A lone phenylalanine was the only aromatic residue in the site, a largely helical surface of aliphatic side chains bordered by lysines. The target was a winged helix-turn-helix transcriptional regulator from Flavobacteriaceae, possibly a single domain of it. All structures and outcomes were computed, and no experiment supports these predictions of interface quality.

Target sequence: MRYTYKNPENCPVTKIMSVVGGKWKFIILYIIRNSPKRFGQINQFIPSISNKVLTEQLRELEDDKIIQRRVLTDRIPVNVEYSLSAKGKQLVPLIELMGQLGENIS

Starting design, a 72-residue minibinder: HDDDDDEDLLRLLRMMYRDFKKALKEYGKEEAANLAGDDGEEAEEAEREFEQIFEQLDEKYEEVRRRIRRNQ

This is the structural model for those sequences.
Amino acid sequence: MRYTYKNPENCPVTKIMSVVGGKWKFIILYIIRNSPKRFGQINQFIPSISNKVLTEQLRELEDDKIIQRRVLTDRIPVNVEYSLSAKGKQLVPLIELMGQLGENIS
Amino acid sequence: HDDDDDEDLLRLLRMMYRDFKKALKEYGKEEAANLAGDDGEEAEEAEREFEQIFEQLDEKYEEVRRRIRRNQ
Repeated sequence: MRYTYKNPENCPVTKIMSVVGGKWKFIILYIIRNSPKRFGQINQFIPSISNKVLTEQLRELEDDKIIQRRVLTDRIPVNVEYSLSAKGKQLVPLIELMGQLGENIS
Repeated sequence: HDDDDDEDLLRLLRMMYRDFKKALKEYGKEEAANLAGDDGEEAEEAEREFEQIFEQLDEKYEEVRRRIRRNQ
């Protein structure tokens, strides 16, 4: 049996995890696991998250040194990206297994 | 001060794992209940697949936890 999903938010597991209050951090880390993303790109993967909540979650992850915020250019437009820090990359093996399981179950 | 960095990472790891495992258990219960209404053999196969999945999760979680602790 399998569930197909394009967005982590639409996965039944992700919806259930929302009750425990930690779902946004897993989803954010999953989104940026392989490459840096801008705020708007992350928001597109999570349409239901408010800008206020996304900002708070990114700040908490940055404060814990799990992600890093990078300003990429000295020219207009200024490009700000979020990526896993070296510390945050230690979580990737688990995050990827969790995502693979969601794909295989679907 | 510096000790807090590794504890923050381990705390996040534990929370994510606990929450994901709980959600997966609830999802597996719902799938087994749905299949039992249609085909008991499929429900039993689904339960075995979830047991294997939980074993894989536990192994990966412990591996990641050990790597984090070794870097301390």

Two binder helices lay across the site. Helix 1 ran from target K87 past the phenylalanine, F26, to I16 and I105, while helix 2 followed the target from Q90 to I105. Substitutions always refer to the binder, and the starting design was the first running best.

## Candidate 1

Substitution set L9->W, L13->D and L57->Y was predicted to underperform the running best. Binder L9 had packed against target K87, Q90 and L91, L13 against L91, and L57 against L97 and L101. No reliable complex emerged. A carboxylate beside L91 or crowding by the rings could each have been responsible.

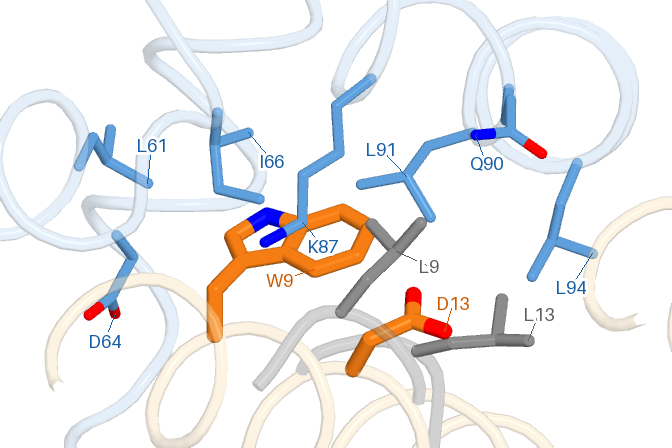
L9->W and L13->D overlaid on the earlier pose near target K87, Q90 and L91, with old side chains gray, new ones orange and target residues blue. These views use one predicted model apiece and draw its polar contacts as dashes; the description keeps to bonds found in a majority of the models.

## Candidate 2

With K60->R, the binder was predicted to bind less readily. The helix 2 lysine had rested on target P93, L94 and L97, and the arginine variant could not be placed with confidence. Since charge was conserved, the broader guanidinium group may have suited this nonpolar patch less well.

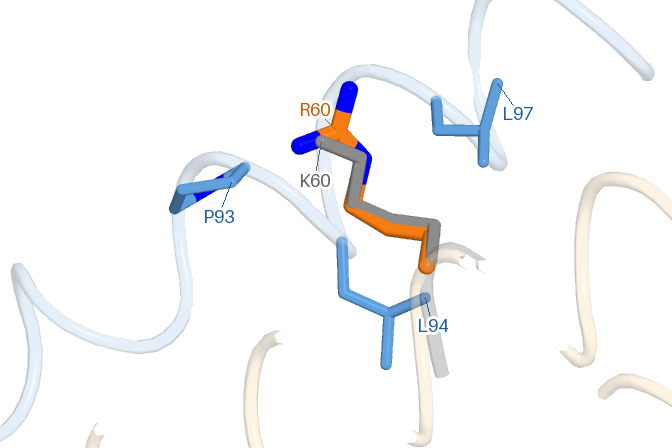
K60->R beside target P93, L94 and L97.

## Candidate 3

When the binder took on L9->F, K60->R and N71->T, its modelled engagement was impaired. The set altered the leucine against target L91 and the loop residue that hydrogen-bonded to Q90, and left the pose uncertain. K60->R had already fared worse alone, so the other two could not be judged.

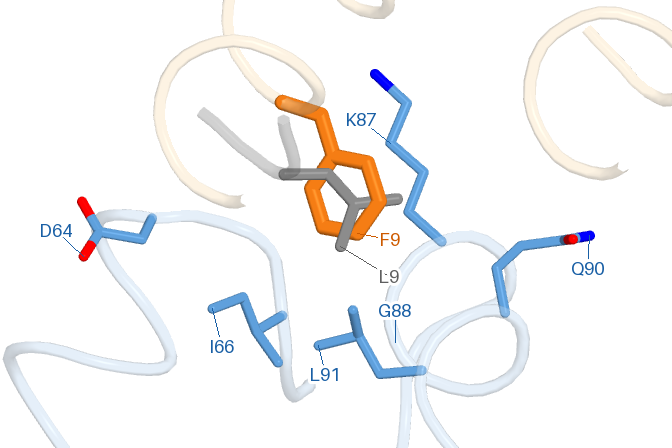
L9->F near target K87, Q90 and L91.

## Candidate 4

Y27->L roughly matched the running best in the prediction and was not retained. Leucine touched target I16 and I105 just as tyrosine had, suggesting that this helix 1 position needed neither the ring nor its hydroxyl.

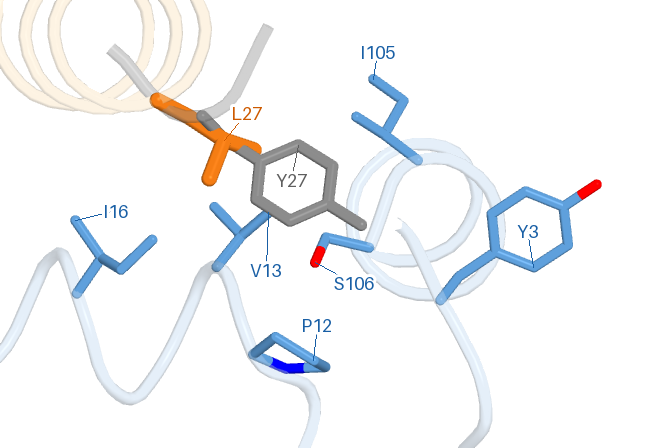
Y27->L near target I16 and I105.

## Candidate 5

With I53->K and N71->H, the binder was predicted to bind far more readily, and it became the running best. Binder K53 kept the contact with target L101, presumably through its methylene chain, while H71 only grazed Q90, losing the hydrogen bond. Binder F20 gained L101 and A23 gained M17, although L57 left L97. A better seating of helix 1 may have contributed, but neither substitution could be credited alone.

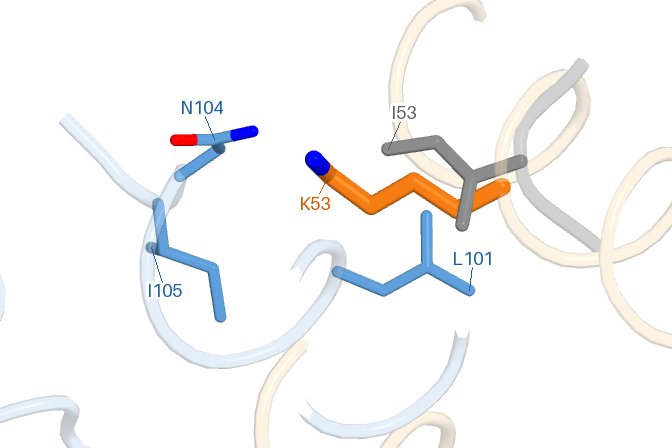
I53->K beside target L101, N104 and I105.

## Candidate 6

On taking D19->K, F20->L and L24->F, the binder's predicted engagement was severely impaired, with no dependable pose. Binder D19 and L24 had made only marginal contact, whereas F20 had sat among target V13, M17, M98 and L101. Loss of that ring was the likeliest cause, though it was not isolated here.

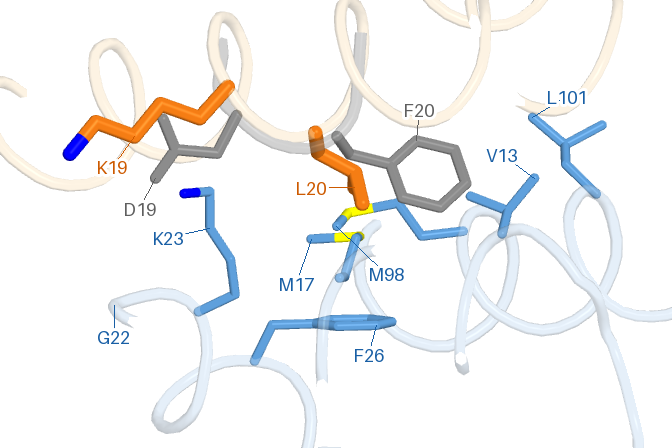
F20->L and D19->K overlaid on the earlier pose near target M17, G22, F26 and M98.

## Candidate 7

M16->L was predicted to underperform the running best by a wide margin. The helix 1 methionine had lain against target F26 and L91, and the variant had no trustworthy placement. Branched leucine may have fitted less easily than flexible methionine, at least in this sequence background.

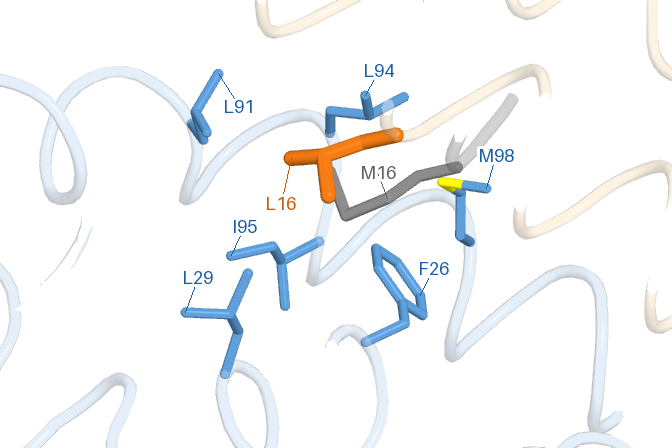
M16->L near target F26, L29 and L91.

## Candidate 8

With Y17->K, the binder was expected to bind much less readily, and its position became uncertain. Binder Y17 had no consistent target contact in the running best, so contacts did not explain the loss. The ring may have supported the binder's own fold.

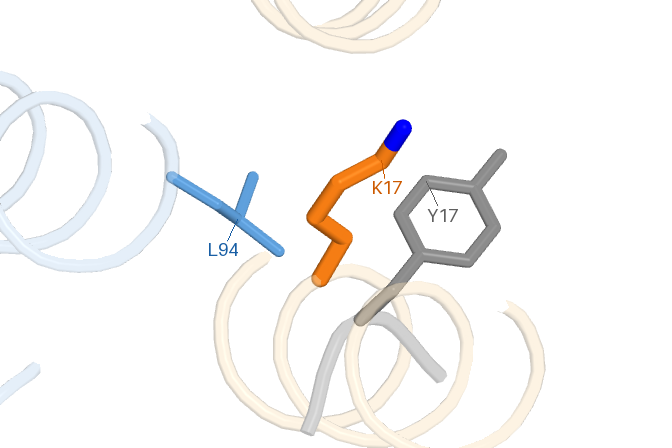
Y17->K overlaid on the earlier pose near target L94.

## Candidate 9

When the binder took on L12->I and F20->K, modelled engagement fell sharply and no credible complex formed. Binder L12 had touched target K25, I66 and L91, and F20 the hydrophobic pocket around M17 and M98. Burying a charge there would probably be costly, although β-branching at position 12 could also have hurt.

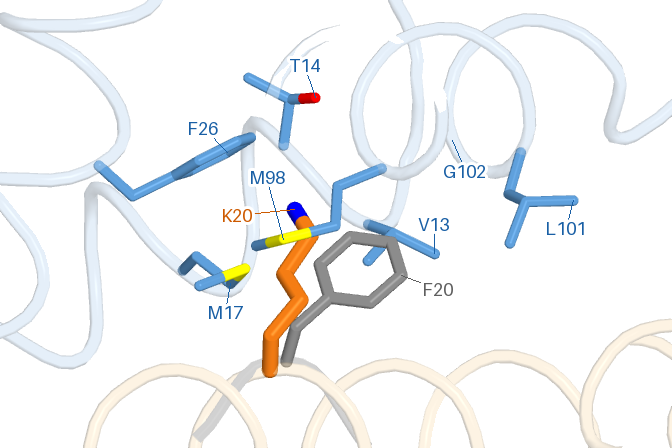
F20->K overlaid on the earlier pose among target V13, M17, M98 and L101.

## Candidate 10

Substitution set F20->Y, K60->R and V64->L was computed to fall far below the running best. Binder Y20 hydrogen-bonded to the backbone of target M98 and G102 and reached I16 and F26, but lost V13 and L101. On helix 2, R60 kept only L97, and position 64 moved from P93 to L94. Binder L12 also left L91, and I68 left Q90. The new hydrogen bonds and some added helix 1 packing apparently failed to offset these losses.

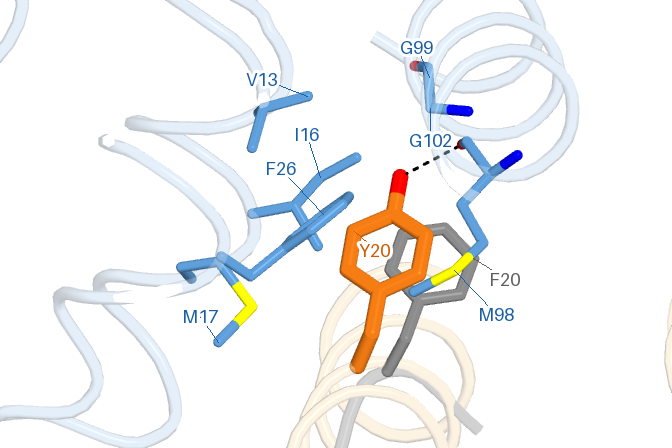
F20->Y near target M17, F26, M98 and G102.

## Candidate 11

With L12->S, D19->H and K53->V, the binder was predicted to bind far less readily and could not be reliably positioned. Serine removed the hydrophobic bulk that had met target I66 and L91, and valine shortened the side chain on L101. Either could have mattered, while D19 had merely brushed M17 and G22.

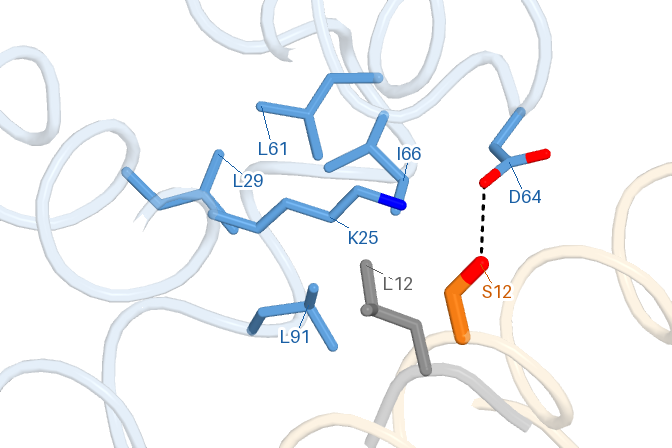
L12->S near target K25, I66 and L91.

## Candidate 12

On taking D5->Q, L13->I and Y27->W, the binder's expected engagement was greatly impaired, and the pose was unresolved. Glutamine could not reproduce the salt bridge from binder D5 to target K87. The other substitutions reshaped the side chain on L91 and L94 and enlarged the one on Y3, P12 and I105, so the cause remained ambiguous.

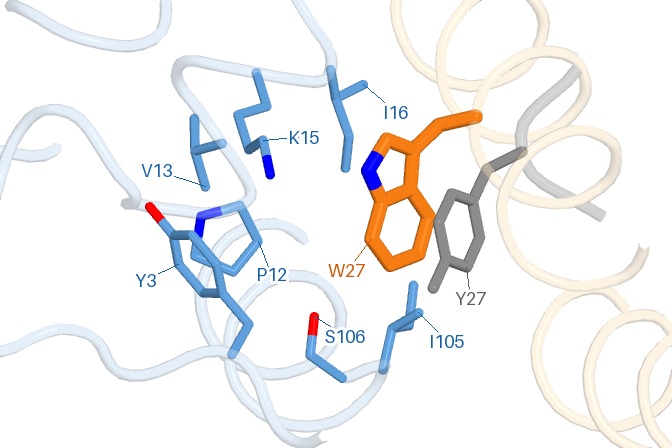
Y27->W near target Y3, P12 and I105.

## Candidate 13

E31->R was predicted to outperform the running best and was carried forward. Neither residue at this helix 1 position made lasting contact with the target, so contacts offered no explanation. The charge reversal may have acted within the acidic binder itself.

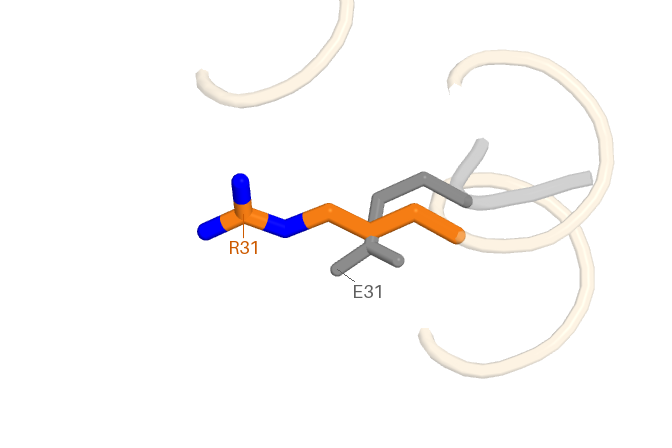
E31->R, with no target residue close enough to be drawn.

## Candidate 14

With L24->I, the binder was predicted to bind less readily. Isoleucine kept target I105 and added I16, while binder Y17, Y27 and L57 gained L94, S106 and L97, respectively. However, binder M16 lost L91. That loss, or isoleucine's lower helix propensity, may have outweighed the additions.

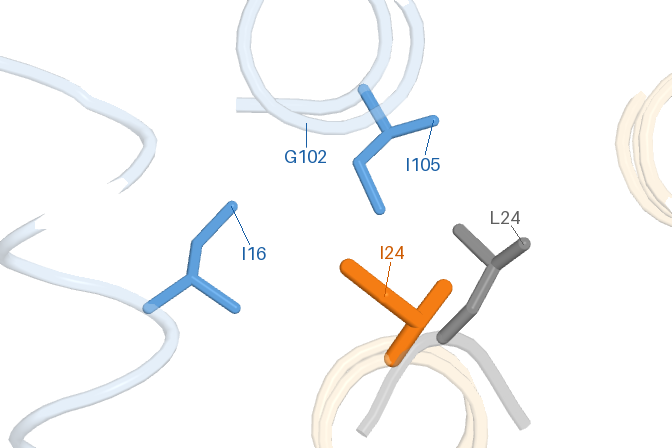
L24->I near target I16, G102 and I105.

## Candidate 15

When the binder took on F20->L alone, its modelled engagement was severely impaired. Phenylalanine had contacted target I16, M17, M98 and L101, whereas leucine yielded no convincing pose. Hydrophobicity alone appeared insufficient, and the pocket probably required the ring's size and flat shape.

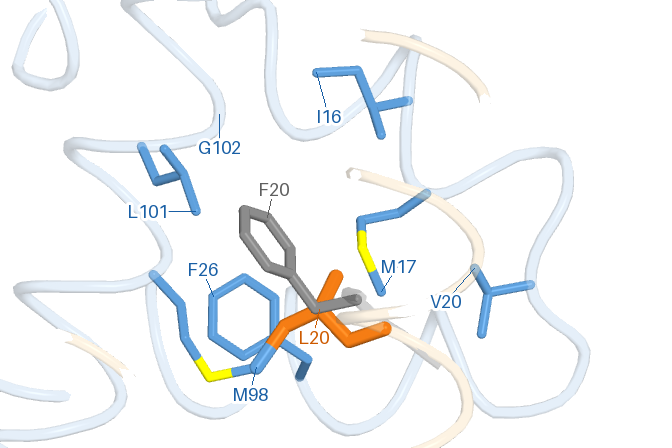
F20->L among target I16, M17, F26, M98 and L101.

## Candidate 16

Substitution set Y17->V, D19->N and I68->Q was predicted to trail the running best badly, with no well-defined complex. Binder I68 had packed against target Q90, while Y17 had only skimmed L94, and D19 the area around V20. As in candidate 8, losing Y17 may have cost more than its contacts implied.

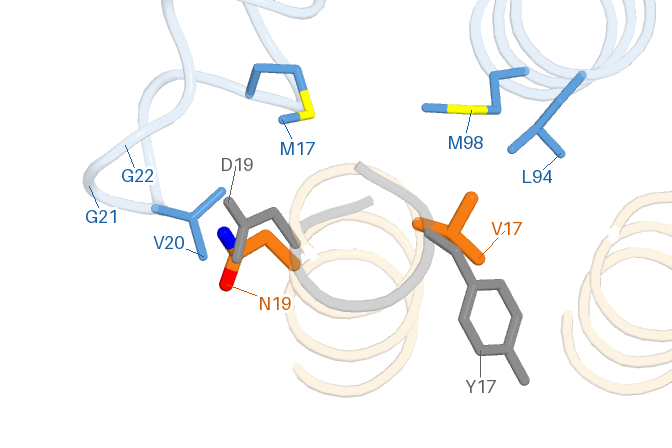
D19->N and Y17->V overlaid on the earlier pose near target M17, V20, G22 and L94.

## Candidate 17

With L9->K, L13->M and M16->L, the binder was expected to bind much less readily, and its placement was doubtful. All three original helix 1 residues had touched target L91, so the set disturbed one cluster from several sides. It also put a positive charge near target K87, a possible source of repulsion.

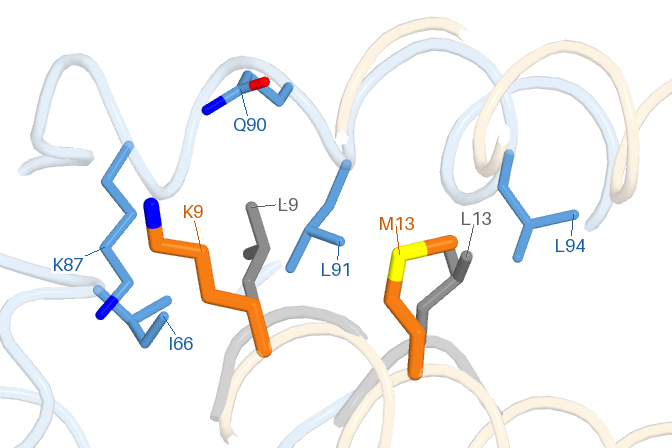
L9->K and L13->M overlaid on the earlier pose near target K87, L91 and L94.

## Candidate 18

On taking M16->L, K22->R and Y27->L, the binder's predicted engagement was enhanced, and it became the running best. Binder L16 kept target F26 but gave up L91 and I95, and R22 packed against V20 as lysine had. Binder L27 kept I105 and exchanged K15 for I16, while L24 lost I105. These contacts did not account for the gain. In an earlier background M16->L alone had been strongly unfavorable, so its effect probably depended on the accompanying substitutions or on R31.

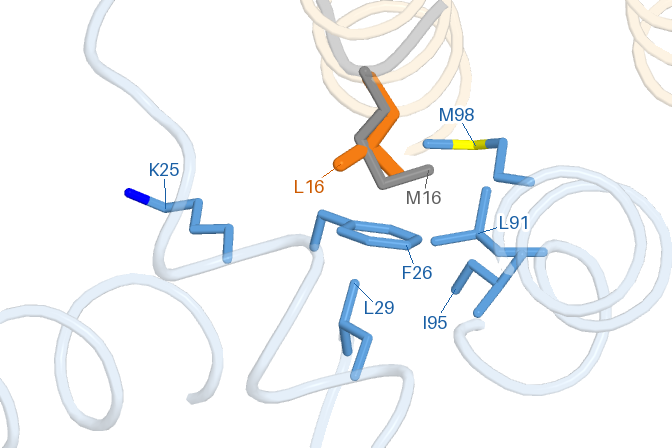
M16->L near target F26, L91 and I95.

## Candidate 19

Substitution set D5->E and M15->S was predicted to roughly match the running best and was not retained. Binder E5 kept the backbone hydrogen bond and packing with target K87 and reached K65, but lacked the salt bridge. S15 lost methionine's contact with K25. These peripheral contacts were either dispensable or offset by the new one.

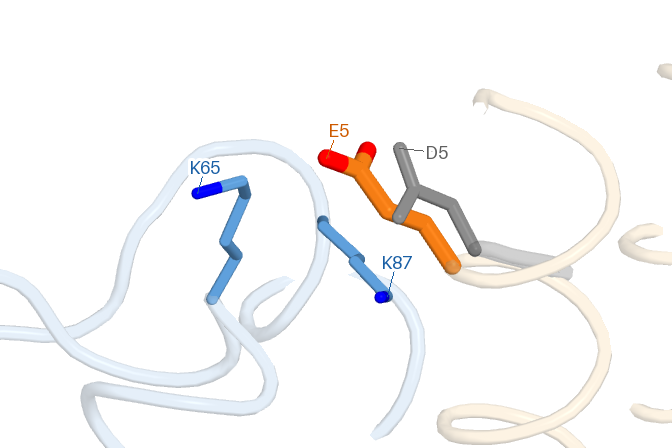
D5->E beside target K65 and K87.

## Final design and target preferences

Candidate 18 was the overall best, with a confidently modelled interface and a predicted standing far above the start. It carried M16->L, K22->R, Y27->L, E31->R, I53->K and N71->H.

Final sequence: HDDDDDEDLLRLLRMLYRDFKRALKELGKERAANLAGDDGEEAEEAEREFEQKFEQLDEKYEEVRRRIRRHQ

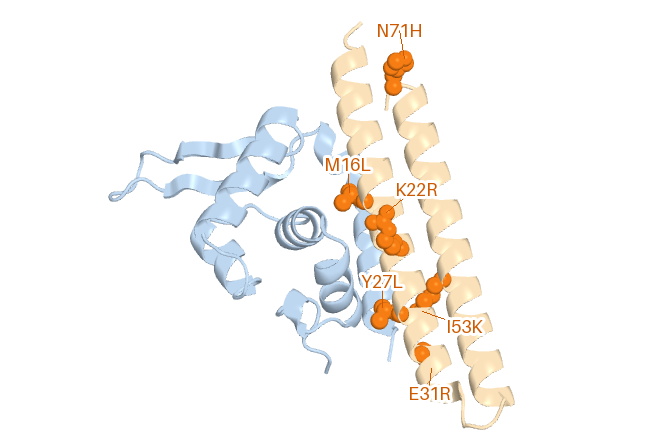
The final complex, with the target pale blue, the binder pale orange and side chains that differ from the start as orange spheres.

The predictions favored phenylalanine at binder position 20, finally seated among target V13, F26, M98 and L101. Leucine there was strongly disfavored, as were the sets containing lysine or tyrosine. They also favored keeping binder L9, L12 and L13 around target L91, although these were changed only in combination. Position 16 accepted methionine or, depending on context, leucine against F26, and position 27 accepted leucine or tyrosine against I105.

On helix 2, the favored designs used lysines whose long chains could cover hydrophobic surface. Binder K60 lay over target P93, L94 and L97, while K53 lay over L101 and I105 and, in the final model, hydrogen-bonded to the L101 backbone. At the edge, an acidic residue at position 5 suited target K87, and I68 stayed against Q90. Away from steady target contact, the predictions favored arginine at 31 and retaining Y17. They argued against K60->R, L24->I, and charged or bulky replacements in the leucine cluster.